Designing a nanobody against ribosomal protein bS6

The target is bS6, a protein of the small ribosomal subunit of Synechocystis. The site is mostly beta strand with adjoining loops, where exposed hydrophobic side chains lie among charged ones. All structures and binding outcomes here come from computation, and none has been measured.

Target sequence: MLVNSYELMVILRPDLNEERVSQEVTKYQEFLTNNAAEEVSVKVWGKRRLAYQIRRFNDGIYVLFNFNGEGQQIALIERDMRLNDNVMRFLSIKLTPEKPEKEKKAKAVAVEA

Starting nanobody, of 125 residues: DVQLVESGGGLVQPGGSLRLSCAASGRTSSDYSYGWFRQAPGKEREFVVAITPKGTVFDAVSLEGRFTISRDNAKNTVYLQINSLRPEDTAVYYCASVETNDDFLLWHEEGYQYWGQGTLVTVSS

Backbone model:
């Protein structure tokens, strides 16, 4: 299997305070790391209006995880999120560069950091 | 102002393929990101795929790689190649665009400034 780049969008209940949001973020960062994901990073986008109401909420707290992996992490984390009452929605995205990263790096200057 | 016009929709059989086009006009440049969304009858509009100015592609994992986006900057046109069509792919397909922004959510409707009127794809047996 090839190592791919993923972005996982998670929408949390809007009534969570910062501490509880941080707990959920840490939980899923550790979940990804414990399931062989590499280069895990997170960005909390904050509270945003939902396109469609979820559980009668009009807003949600958006959290984005980025990681590298073979993809089996996706099914595992989504299963956990389905059982988590604080997670209202999630979406998994695969990111693919225009050209293979190896070929692009070989053509570009090697020190581009 | 940017105008987007989708084309290429129609009736296709399951297992077939179809290529949608999105012609952009007005204030366009190679610095725009483009996305494809779809809305099946009675359902929410959902993200399909997007492409950045650098050519990075964002694919919804649930669609299993059957949707391929590409762009032709010389023609200001974006394409969506749909392979292995299934009845569940029946929907109105929308093209959307946004001027490049590192903080934009390309998989979310809110991340886009301009939208086309849509083109209908019907998959029937």
């Amino acid at each position: 299997m090839l190592v791919n780049s993923y972005e996982l969008m998670v929408i949390l209940r809007p009534d969570l305070n910062e501490e509880r949001v941080s707990q959920e973020v840490t939980k899923y960062q550790e979940f990804l790391t414990n399931n062989a994901a590499e280069e895990v990073s997170v960005k909390v986008w904050g509270k945003r209006r939902l396109a469609y109401q979820i559980r009668r909420f009009n807003d949600g707290i958006y959290v984005l995880f980025n990681f590298n992996g073979e993809g089996q992490q996706i099914a595992l984390i989504e299963r956990d999120m389905r059982l988590n009452d604080n997670v209202m929605r999630f979406l998994s995205i695969k990111l693919t560069p225009e050209k293979p990263e190896k070929e692009k790096k070989a053509k570009a200057v090697a020190v581009e950091a | 102002d940017v105008q987007l016009v989708e084309s290429g929709g129609g009736l296709v059989q399951p297992g077939g393929s179809l290529r949608l086009s999105c012609a952009a006009s007005g204030r366009t440049s190679s610095d725009y990101s483009y996305g494809w969304f779809r809305q099946a009858p009675g359902k929410e509009r959902e993200f399909v795929v997007a492409i950045t100015p650098k050519g990075t592609v964002f694919d919804a994992v649930s669609l299993e790689g059957r949707f391929t986006i590409s762009r032709d900057n010389a023609k200001n046109t974006v394409y969506l190649q749909i392979n292995s069509l299934r009845p569940e792919d029946t929907a109105v397909y929308y093209c959307a665009s946004v001027e490049t922004n590192d903080d934009f959510l390309l998989w979310h409707e809110e991340g886009y400034q301009y939208w086309g009127q849509g083109t209908l794809v019907t998959v029937s047996s």

Numbering runs sequentially along each chain, without an antibody scheme. At the start, the binder's CDR2 residues Val57 and Asp59 and framework Val61 make backbone hydrogen bonds to target Thr96, Lys94 and Ser92. Binder Phe47, Phe58, Val61 and Trp107 gather around target Ile93. In CDR3, Leu105 rests on target Trp45 and His108 bonds to target Tyr62, while framework Glu44 pairs with target Arg89. Each trial mutates the binder and is compared with the best design so far.

Problem. Where does D103L stand relative to the starting design in binding the target?

Solution. Far behind, by prediction. Asp103 in CDR3 only grazes target Trp45, and the leucine variant cannot be placed reliably on the target. The aspartate may support the loop's shape, since so faint a contact hardly explains the loss.

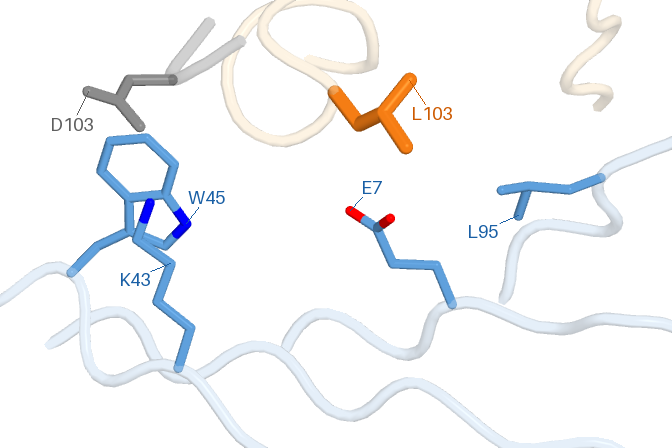
D103L near target Glu7, Lys43, Trp45 and Leu95, with the old side chain gray, the new one orange and target residues blue. Here and below, any dashes link polar atoms that lie close in one sampled model; only those that persist from model to model count as bonds in the text.

Problem. What does F104K do to the strength of the complex?

Solution. It is predicted to strengthen it. Phe104 in CDR3 merely brushes target Trp45, lysine makes no lasting contact, and binder Phe47 loses its packing on target Ile93. The contacts do not explain the gain, though an exposed position may suit a charged side chain. F104K is carried forward.

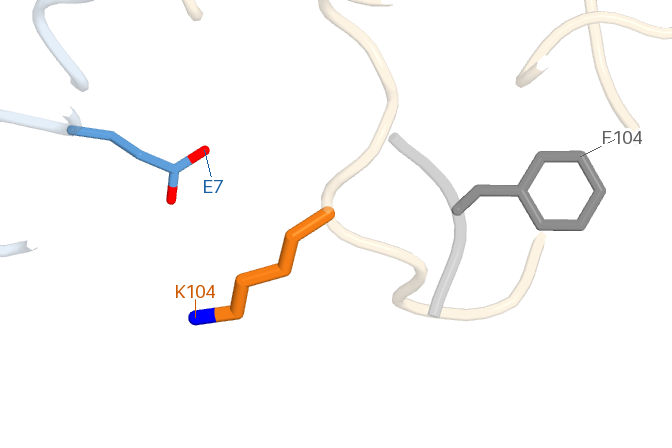
F104K near target Glu7, with the old binder laid onto the new pose.

Problem. Are S30R and V57P together harmful or helpful?

Solution. Very harmful, the prediction says, and no dependable pose emerges. Ser30 in CDR1 has no steady contact, but Val57 bonds to the backbone of target Thr96. Proline lacks an amide hydrogen and fits strands poorly, making it the likelier culprit, although neither mutation is tested alone.

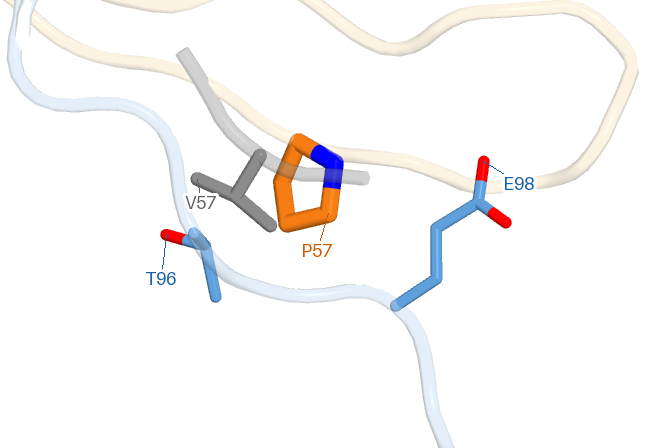
V57P beside target Thr96 and Glu98.

Problem. What does T56V do to binding?

Solution. Nothing notable; predicted binding holds steady. Thr56 in CDR2 skims target Thr96, Pro97 and Glu98, and the similarly shaped valine still skims Thr96 and Pro97. The hydroxyl seems dispensable.

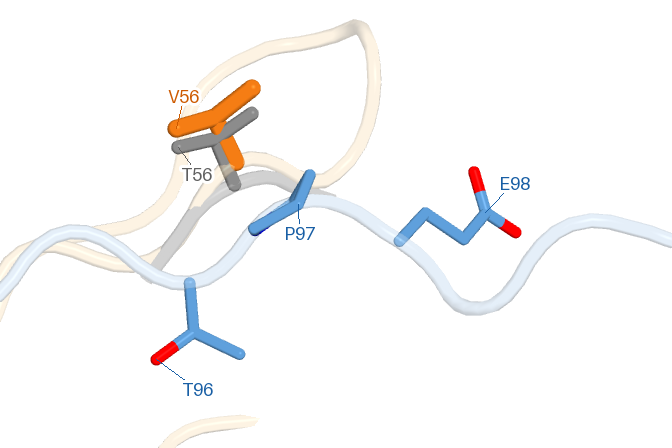
T56V beside target Thr96, Pro97 and Glu98.

Problem. Which way does affinity move with P53S and D59S?

Solution. Computed affinity stays put. Position 53 in CDR2 has no stable contact as either residue. Ser59 keeps the backbone bond that Asp59 makes to target Lys94, which needs no charged side chain.

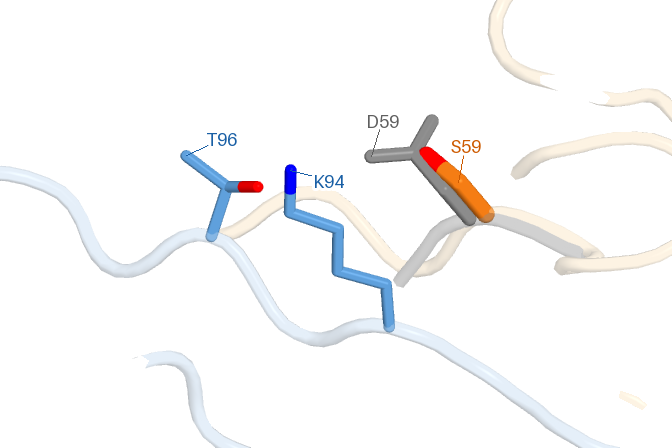
D59S beside target Lys94 and Thr96.

Problem. Would S30L be a gain or a loss for binding?

Solution. Neither, as modelled. Neither serine nor leucine engages the target from this CDR1 position. Binder Phe47 regains its contact with target Ile93, with no evident benefit.

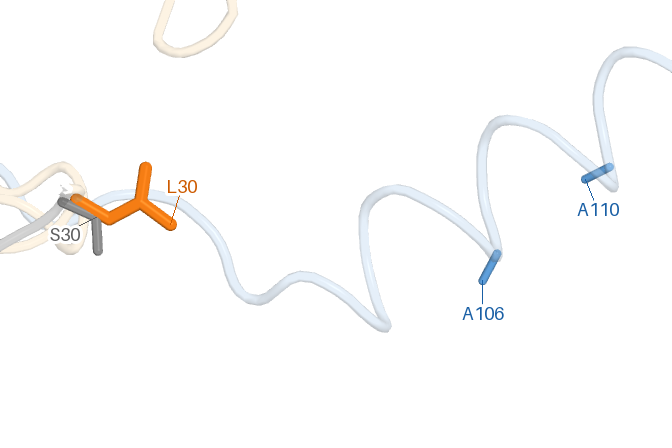
S30L with target Ala106 and Ala110.

Problem. Where does the variant with T56Q and F58I stand against the best design so far?

Solution. It is predicted to fall far behind. Gln56 grazes target Leu95, Thr96 and Glu98, and Ile58 meets target Ile93 and Leu95 just as Phe58 does. A small branched side chain may cover that hydrophobic pair less well than a flat ring, but the glutamine could also be responsible.

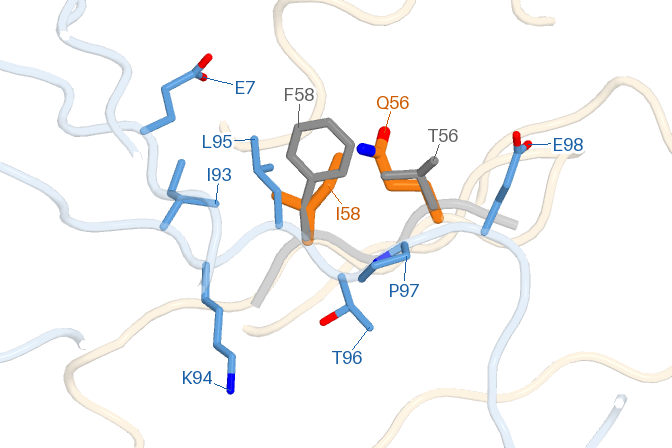
T56Q and F58I along target Ile93 to Glu98.

Problem. What do F58Y and W107Y do to the strength of the complex?

Solution. They strengthen it in the prediction. Tyr58 keeps a ring against target Ile93 and Leu95. In CDR3, Tyr107 retains the tryptophan's hydrogen bond to target Glu7 and its packing on Met9 and Ile93, while trading Tyr62 and Leu64 for packing on Glu7 and Leu91.

Elsewhere, binder Phe47 settles on target Ile93 and binder His108 on target Met9, while binder Arg45 loses a backbone hydrogen bond to target Tyr52. Tyrosine plausibly suits a hydrophobic patch with an acidic edge, but the credit cannot be divided between the mutations. Both are carried forward, alongside F104K.

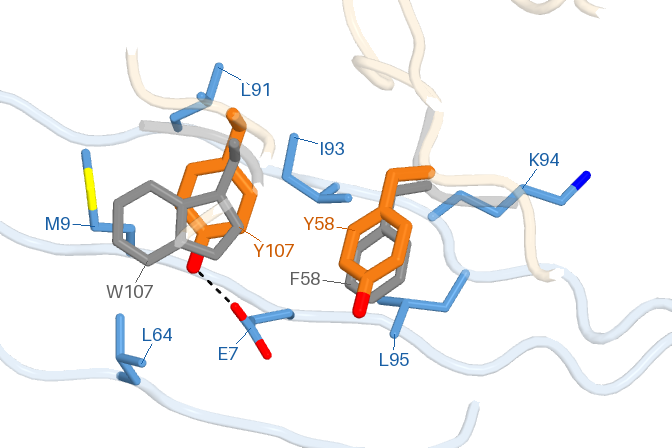
F58Y and W107Y among target Glu7, Met9, Leu64, Leu91, Ile93 and Leu95.

Problem. Is V57I harmful or helpful?

Solution. Neither, going by the prediction. Isoleucine, like valine, is comfortable in a strand, and it preserves the backbone bond to target Thr96.

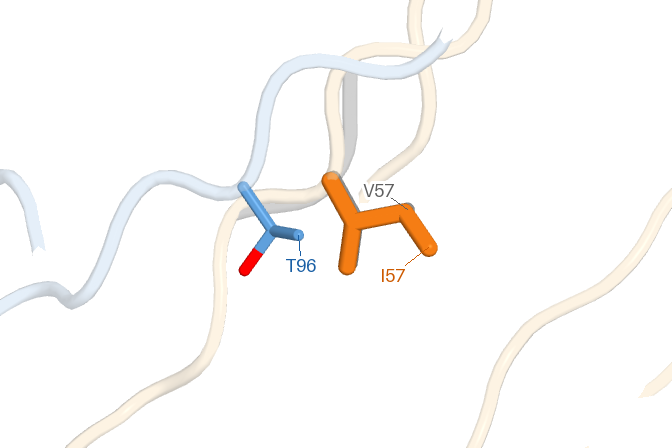
V57I beside target Thr96.

Problem. What do K54R and E109S do to binding?

Solution. Modelled binding holds steady. Arginine, like lysine, only brushes target Glu98 from CDR2. In CDR3, Glu109 hydrogen-bonds to and lies against target Tyr52, and serine gives up both interactions. Either these matter little or the mutations offset each other.

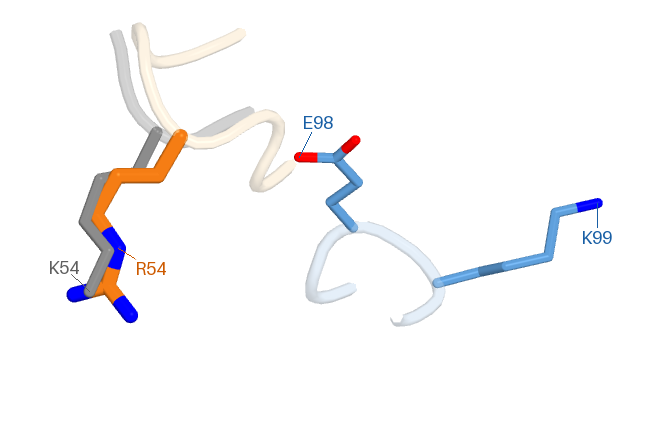
K54R near target Glu98 and Lys99.

Problem. Which way does affinity move with T56V, now that the binder carries Tyr58 and Tyr107?

Solution. Nowhere, by prediction. Thr56 now sits against target Pro97, whereas valine touches Thr96 and Pro97 only lightly. Even this firmer contact appears to contribute little.

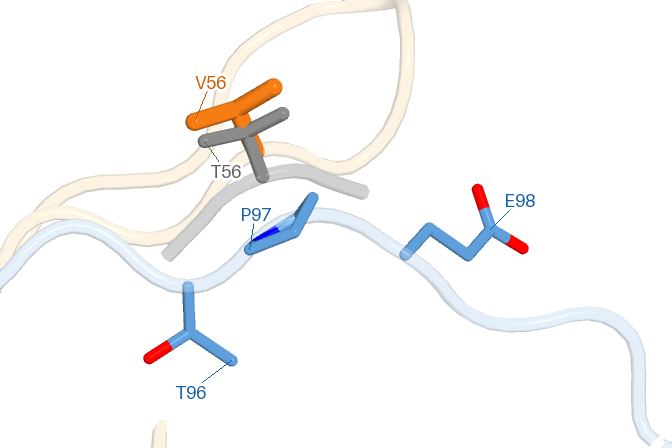
T56V near target Thr96, Pro97 and Glu98.

Problem. Would L105G be a gain or a loss for binding?

Solution. A predicted loss. Leu105 lies against the ring of target Trp45, and glycine has no side chain to do so. The cost probably reflects lost hydrophobic burial, and perhaps a floppier CDR3.

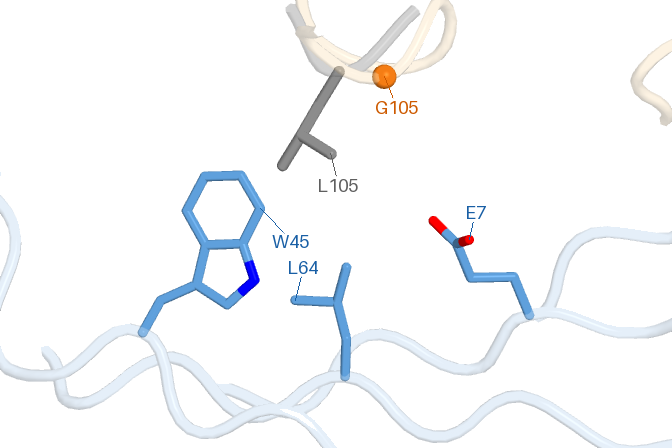
L105G with target Glu7, Trp45 and Leu64.

Problem. Where do V57L and D59E leave the binder relative to the best design so far?

Solution. Level with it in computed binding. The backbone bonds to target Thr96 and Lys94 survive, and Leu57 adds packing on Thr96. Again the main chain seems to matter more here than the side chains.

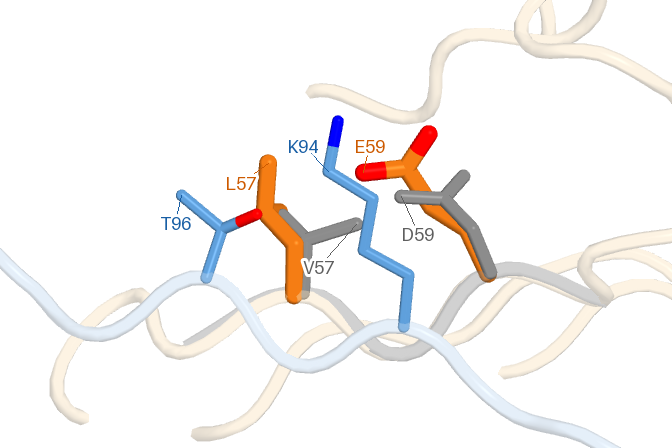
V57L and D59E beside target Lys94 and Thr96.

Problem. What does V98T do to the strength of the complex?

Solution. Nothing notable is predicted. This CDR3 position has no steady target contact as valine or as threonine, and the two are close in shape.

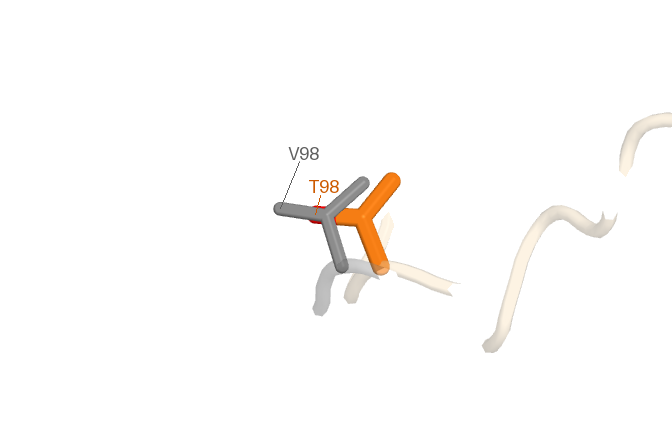
V98T, with no target residue near enough to be drawn.

Problem. Is Y107R harmful or helpful?

Solution. It is predicted to be very harmful. Arginine replaces the hydrogen bond to target Glu7 with a salt bridge and still contacts Met9, Leu91 and Ile93, while binder Phe47 gains target Leu91. That sounds attractive, but shedding water from a charge among hydrophobic residues is costly, and a flexible chain probably fills the space less well than a ring.

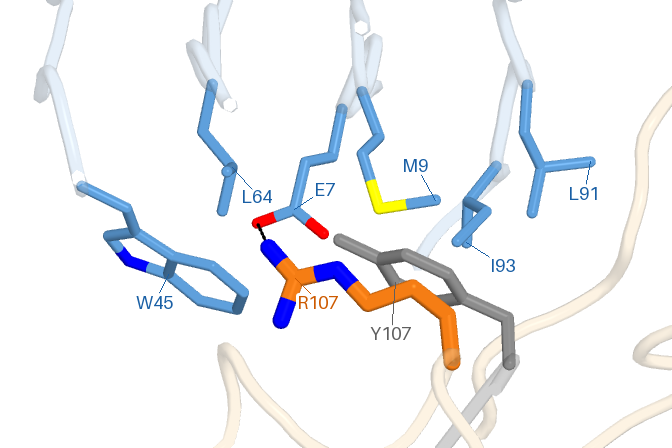
Y107R among target Glu7, Met9, Trp45, Leu64, Leu91 and Ile93.

Problem. What does E109S alone do to binding?

Solution. Predicted binding holds steady. Serine again loses the glutamate's hydrogen bond and packing with target Tyr52. With no second mutation to compensate, this suggests those contacts are dispensable.

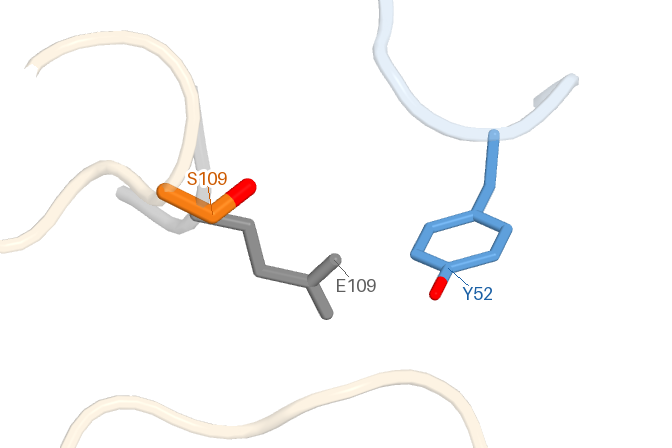
E109S beside target Tyr52.

The best design overall carries F58Y, F104K and W107Y. It is predicted to bind far better than the start, with a confidently modelled interface.

Final sequence: DVQLVESGGGLVQPGGSLRLSCAASGRTSSDYSYGWFRQAPGKEREFVVAITPKGTVYDAVSLEGRFTISRDNAKNTVYLQINSLRPEDTAVYYCASVETNDDKLLYHEEGYQYWGQGTLVTVSS

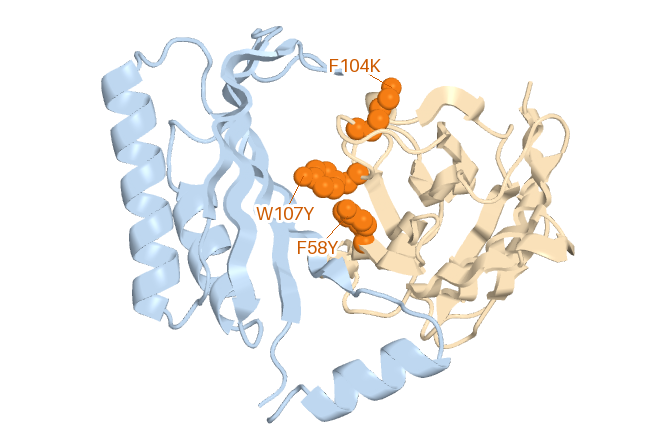
The final complex, with the target pale blue, the binder pale orange and side chains that differ from the start as orange spheres.

The predictions favor a binder that pairs with the target's backbone and covers the hydrophobic surface beside it. Binder positions 57, 59 and 61 supply the backbone bonds to target Thr96, Lys94 and Ser92. Valine, isoleucine or leucine serves at 57, where proline is suspect, and aspartate, serine or glutamate at 59.

Aromatic rings appear preferred at binder position 58, over target Ile93 and Leu95, and at 107, where tyrosine reaches Met9, Leu91 and Ile93 while bonding to Glu7. Position 105 favors a hydrophobic side chain such as leucine against target Trp45, and 104 does better with lysine than phenylalanine. Binder Glu44, Phe47, Val61 and His108 also make contact, but their side-chain preferences are untested.

The predictions argue against arginine at 107 despite its salt bridge, glycine at 105, leucine in place of Asp103, and the pairs T56Q with F58I and S30R with V57P. Peripheral contacts with target Tyr52 and Pro97 appear to offer little.